Substitutions in a nanobody designed against a yeast reductase

The target was 2,5-diamino-6-ribosylamino-4(3H)-pyrimidinone 5'-phosphate reductase from Saccharomycetales.

Target sequence: MSTLVPLRDDLVPFLEPHLPRPLNKSKGLPFVTLTYAQSLDSMISAGKGKQTVISHLETKTMTHYLRSKHDGILVGAGTVVADDPGLNCRYKPEGDGVLSTPRPIVLDPRFRWNLTKESRVIKTATDGTGLAPWIIVNKGIRDQNREKVRMVESIGGKIIEIDNELSDNKQFQWSQVFTTLYSLGLGSIMVEGGATVINSLLEQPDLVDSVIITIGPVFLGNQGVQVSPNSTVALQNVSWWRGIQDSVLAGQLKK

Starting nanobody, numbered sequentially: EVQLVESGGGLVQPGRSLTLSCAASGFIVSQYITGWYRQAPGKQRELVAAIFLRSAYYADSVKGRFTISRDNAKNSIYLQMNSLRPEDTALYYCALSVGPGYPVDLEDVDYWGQGTQVTVSS

All structures and binding effects described here were predicted by computation, and none was measured.

The first design changed phenylalanine 52 to tyrosine in CDR2, where the ring lay against the target's Thr101 and Leu131. Predicted affinity went down, and the starting design remained the parent. The variant had no reliable pose, but the added hydroxyl may have been costly to bury.

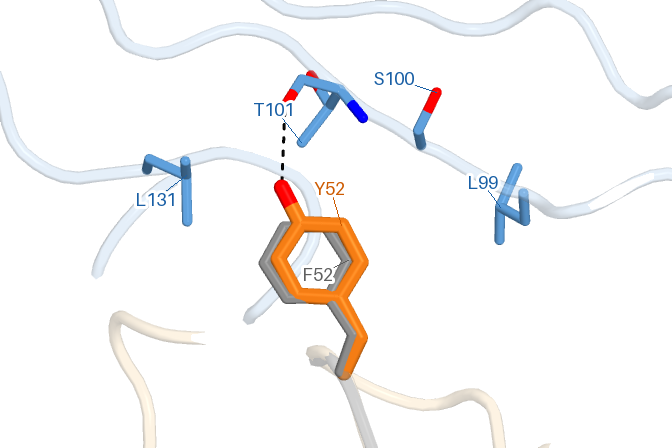
Phenylalanine 52 to tyrosine, with the old side chain gray, the new one orange, and target residues, including Thr101 and Leu131, blue. In every panel, a dashed line is a polar contact in that particular model; the text goes by what most predictions agree on, which may be fewer bonds.

The next design combined glutamine 31 to phenylalanine in CDR1 with tyrosine 102 to phenylalanine in CDR3. Gln31 had hydrogen-bonded to target Arg103 and the backbone of Ala132, while Tyr102 rested on target Val98. Under these substitutions, predicted binding was far worse, and no convincing complex emerged. Losing the glutamine's amide seemed the likelier cause, though the pair could not establish that.

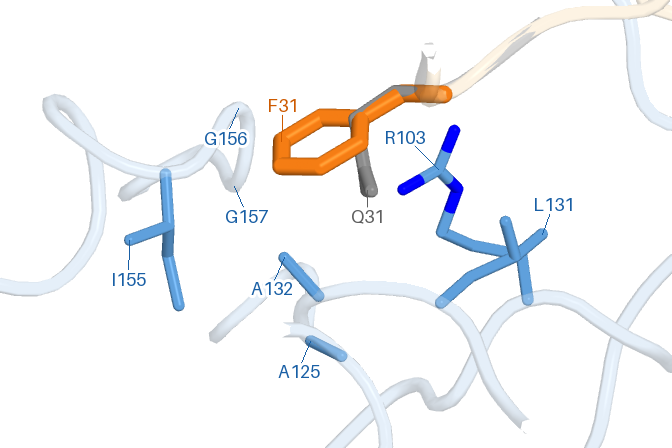
Glutamine 31 to phenylalanine, laid onto the parent's pose near target Arg103 and Ala132.

Valine 98 to leucine lengthened a CDR3 side chain that sat against target Trp134 and Gly185. By the model's reckoning, this was a weaker binder than the parent. Its placement was uncertain, but the space beside the tryptophan may suit only a compact residue.

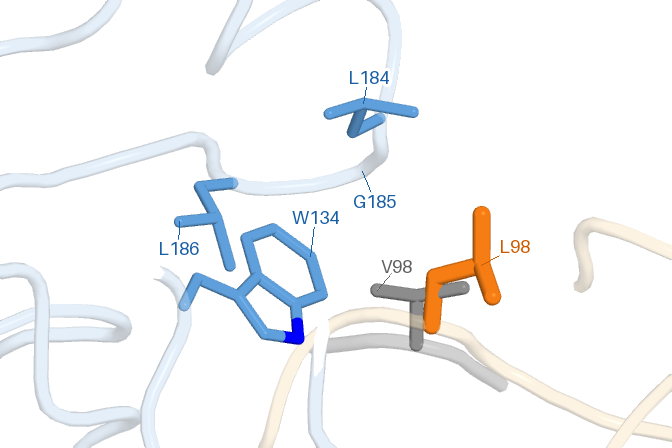
Valine 98 to leucine, beside target Trp134 and Gly185.

Also in CDR3, proline 100 to threonine replaced a ring that leaned on target Asp71. Predicted affinity went up, and this design became the parent. Thr100 hydrogen-bonded to the backbone of target His70 and Thr101, lay against the latter, and used its own backbone to bond with target Asp71 and Ser100. Proline has neither a hydroxyl nor a backbone NH, so threonine probably satisfied polar groups on these loops that proline could not.

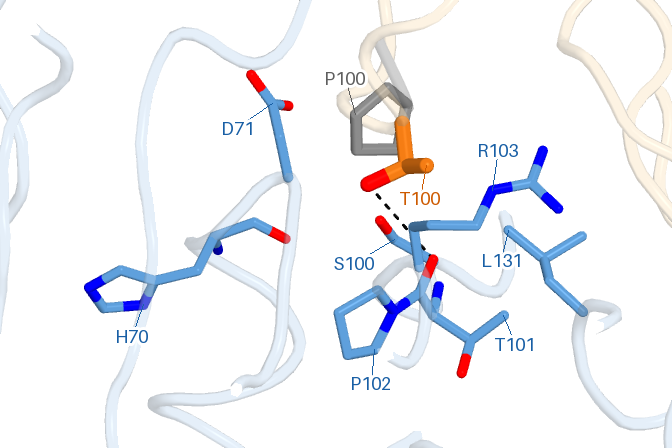
Proline 100 to threonine, among target His70, Asp71, Ser100 and Thr101.

With Thr100 carried forward, tyrosine 32 to asparagine altered a CDR1 residue that only grazed target Arg103, Trp134, Gly156 and Lys158. With asparagine there, modelled binding was far worse, and the pose was unresolved. Such light contacts do not explain the loss; perhaps the ring supported the nanobody's own loops.

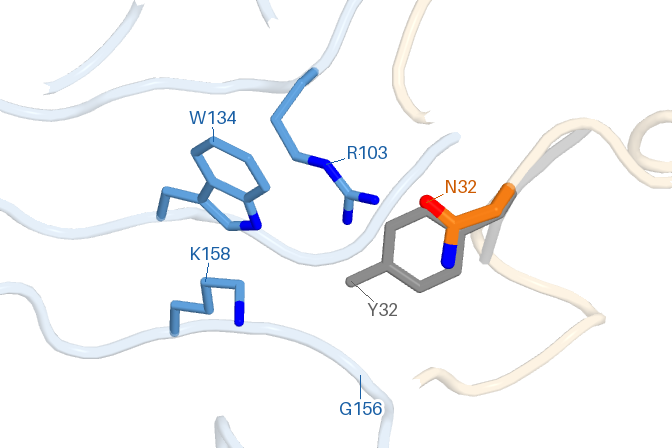
Tyrosine 32 to asparagine, near target Arg103, Trp134, Gly156 and Lys158.

Isoleucine 28 to asparagine in CDR1 came together with leucine 53 to histidine in CDR2. Ile28 had covered target Ile155 and Gly156, and Leu53 had met target Thr101, Gly128 and Leu131. The model judged this a far weaker binder than the parent and could not place it reliably. Both substitutions put polar groups where aliphatic side chains had packed, and either could have been responsible.

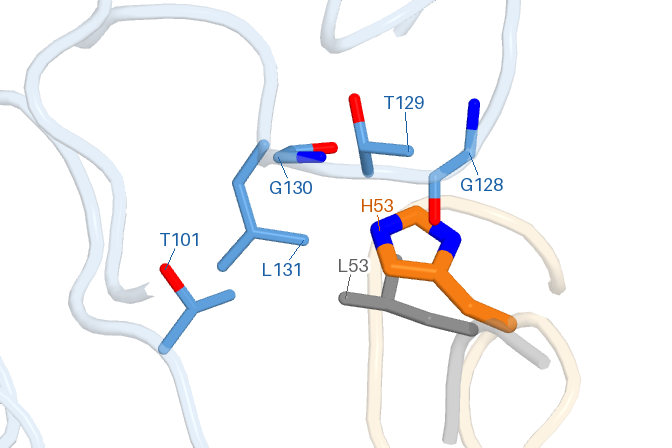
Leucine 53 to histidine, laid onto the parent's pose near target Thr101, Gly128 and Leu131.

Tyrosine 57 to leucine exchanged a CDR2 ring that rested on target Val98. Predicted affinity stayed about level, and the parent was kept. Leucine reached the same valine, suggesting that a nonpolar surface was enough here.

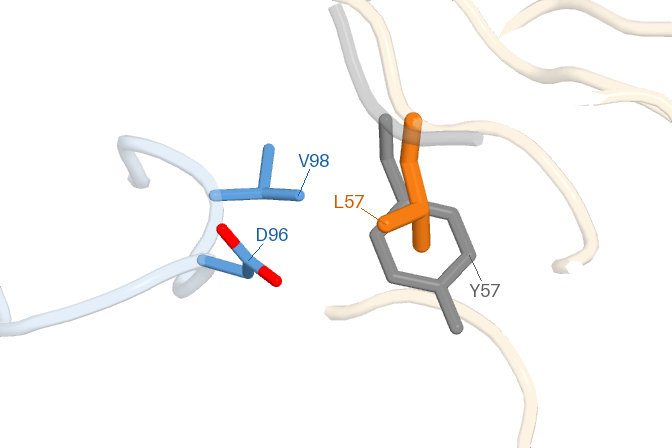
Tyrosine 57 to leucine, beside target Asp96 and Val98.

Arginine 54 to glycine removed a CDR2 side chain that hydrogen-bonded to the backbone of target Asp127. Under this substitution, computed binding was worse. Gly54 made no lasting contact, and the nanobody's Thr100 lost its bond to the backbone of target Thr101. The missing bonds, and possibly a looser loop, could account for the drop.

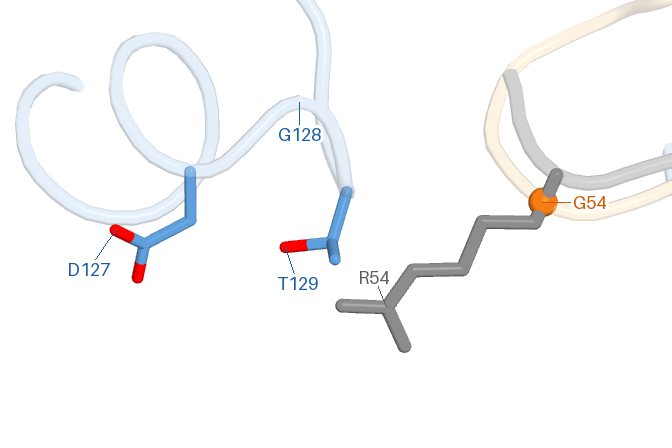
Arginine 54 to glycine, near target Asp127, Gly128 and Thr129.

Another design paired serine 55 to glutamate in CDR2 with valine 98 to tyrosine in CDR3. Ser55 had just brushed target Leu99, while the valine sat against target Trp134 and Gly185. The model rated the variant far weaker than the parent and gave no dependable pose. Crowding at nanobody position 98 would agree with the leucine result, although the new charge at 55 may also have contributed.

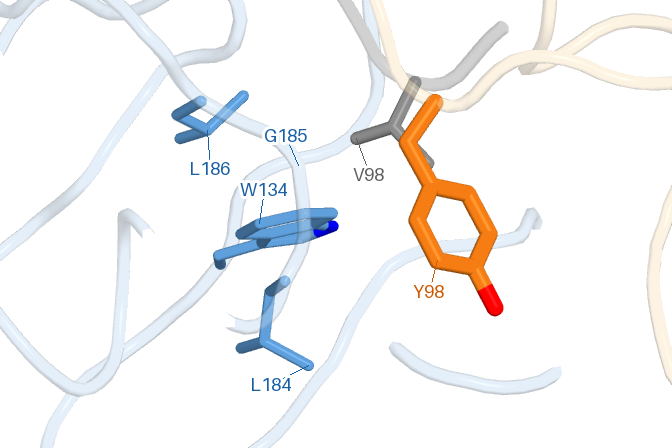
Valine 98 to tyrosine, beside target Trp134 and Gly185.

Arginine 54 to isoleucine again replaced the side chain bonded to the backbone of target Asp127. Predicted affinity fell. Ile54 only skimmed target Gly128, and the nanobody's Thr100 gained packing against target Asp71. A nonpolar side chain apparently offered too little in exchange for the hydrogen bond.

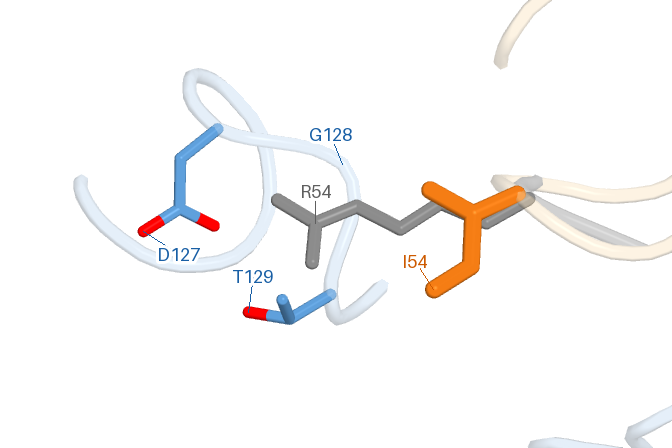
Arginine 54 to isoleucine, near target Asp127, Gly128 and Thr129.

Glutamine 31 to phenylalanine was then made alone. In the parent, Gln31 bonded to target Arg103 and the Ala132 backbone, and lay against Leu131, Ala132 and Gly156. With phenylalanine in its place, predicted binding was far worse, with no trustworthy pose. This substitution was therefore sufficient for a large loss, probably because a bulky ring cannot supply the amide's hydrogen bonds.

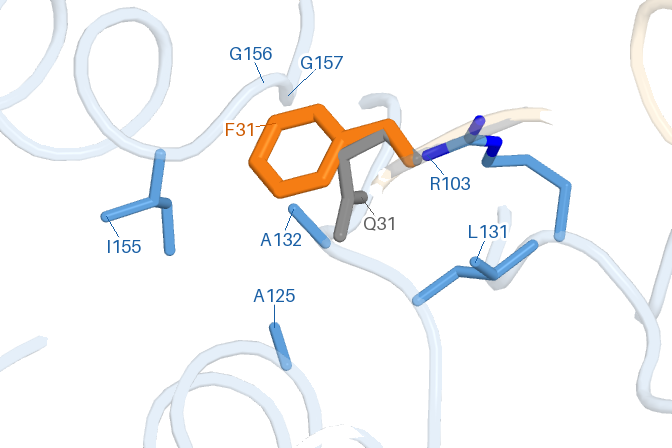
Glutamine 31 to phenylalanine, overlaid on the parent's pose among target Arg103, Leu131, Ala132 and Gly156.

Glycine 101 to threonine added a side chain where CDR3 had made only glancing contact with target Asp71 and Ser100. By the model's reckoning, this was a stronger binder than the parent, and it took the parent's place. The new threonine lay against target Lys69 and His70 and hydrogen-bonded to Asp71 through both backbone and side chain. Elsewhere in the nanobody, Ser55 gained a bond to the backbone of target Leu99, and Thr100 gained one to the backbone of Asp71 while giving up its packing on target Thr101. The adjacent threonines seemed to fasten CDR3 around the aspartate.

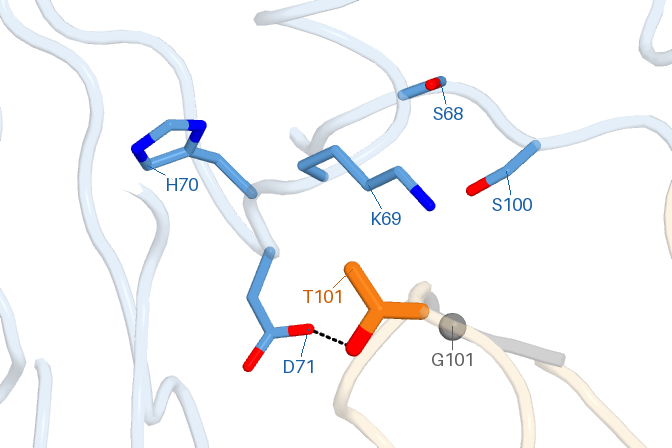
Glycine 101 to threonine, beside target Lys69, His70 and Asp71.

On that parent, tyrosine 102 to glycine was combined with glutamate 107 to alanine, both in CDR3. Tyr102 had rested on target Val98, and Glu107 had formed a salt bridge with target Lys25. Predicted affinity was roughly flat, and neither substitution was kept. Gly102 had no persistent contact, Ala107 scarcely reached the lysine, and the nanobody's Ser55 lost its bond to target Leu99. These interactions may have been worth little, as is common for exposed salt bridges, though opposing effects could have cancelled.

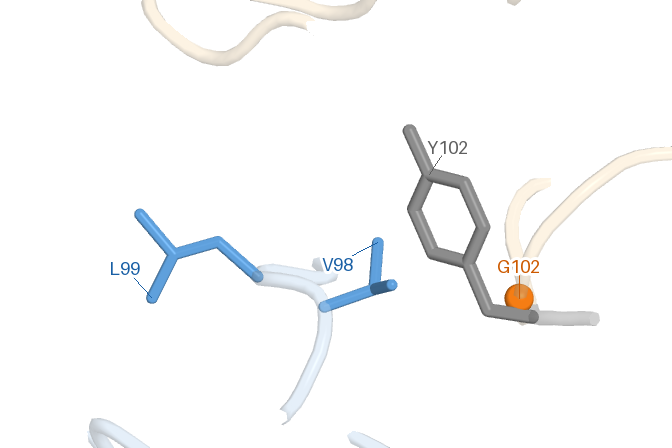
Tyrosine 102 to glycine, near target Val98 and Leu99.

Arginine 54 to threonine in CDR2 came with aspartate 110 to asparagine in CDR3. The arginine still bonded to the backbone of target Asp127, and Asp110 lay at the fringe of target Gly185. Under this pair, predicted binding was better, and both were kept. Thr54 lightly touched target Leu99, and Asn110 stayed marginal to Gly185, so the contacts do not explain the gain. Threonine may have suited the loop better than glycine or isoleucine, or removing the charge at 110 may have outweighed a loss at 54; neither substitution was tested alone.

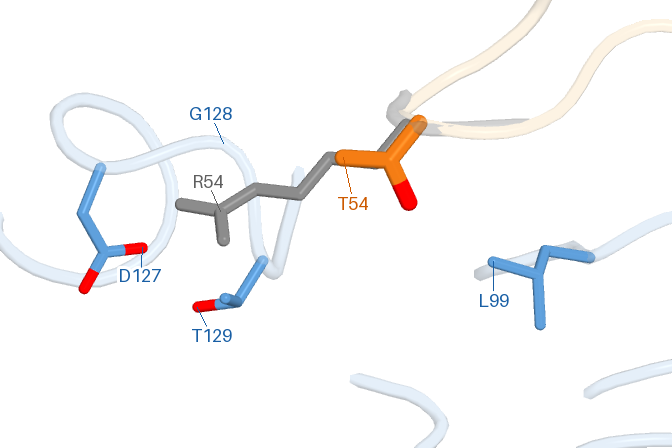
Arginine 54 to threonine, near target Leu99, Asp127 and Gly128.

That design was the best overall, differing from the start by threonines at 54, 100 and 101 and asparagine at 110. It was predicted to bind far better than the starting nanobody, with a confidently modelled interface.

Final sequence: EVQLVESGGGLVQPGRSLTLSCAASGFIVSQYITGWYRQAPGKQRELVAAIFLTSAYYADSVKGRFTISRDNAKNSIYLQMNSLRPEDTALYYCALSVGTTYPVDLEDVNYWGQGTQVTVSS

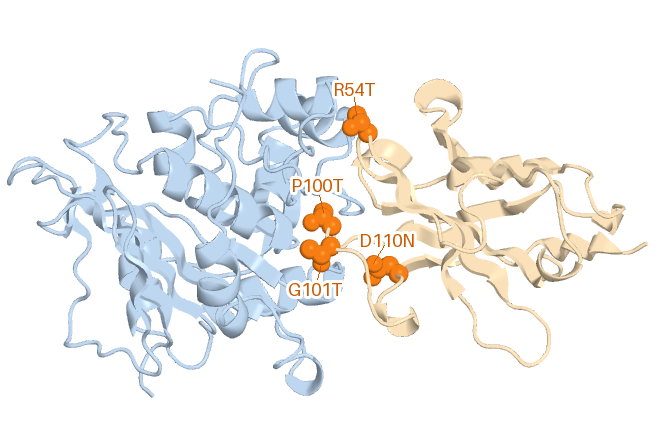
The final complex, with the target pale blue, the nanobody pale orange, and side chains that differ from the start as orange spheres.

Against this target, the predictions favored small hydrogen-bonding residues at nanobody positions 100 and 101, where threonines engaged target Asp71 and nearby loop backbone. They also favored Gln31 for bonding to target Arg103 and Ala132. Around these polar anchors, they preferred closely fitted nonpolar side chains: Phe52 against target Leu131, a compact Val98 against target Trp134 and, on paired evidence only, Ile28 and Leu53. The nanobody's Tyr32 mattered despite its slight contact, and Thr54 with Asn110 was favored as a pair.

Position 57 accepted leucine, and the side chains at 102 and 107 could be trimmed together at little predicted cost. The predictions argued against phenylalanine at 31, asparagine at 32, tyrosine at 52, larger residues at 98, polar residues at both 28 and 53, and glycine or isoleucine in place of Arg54.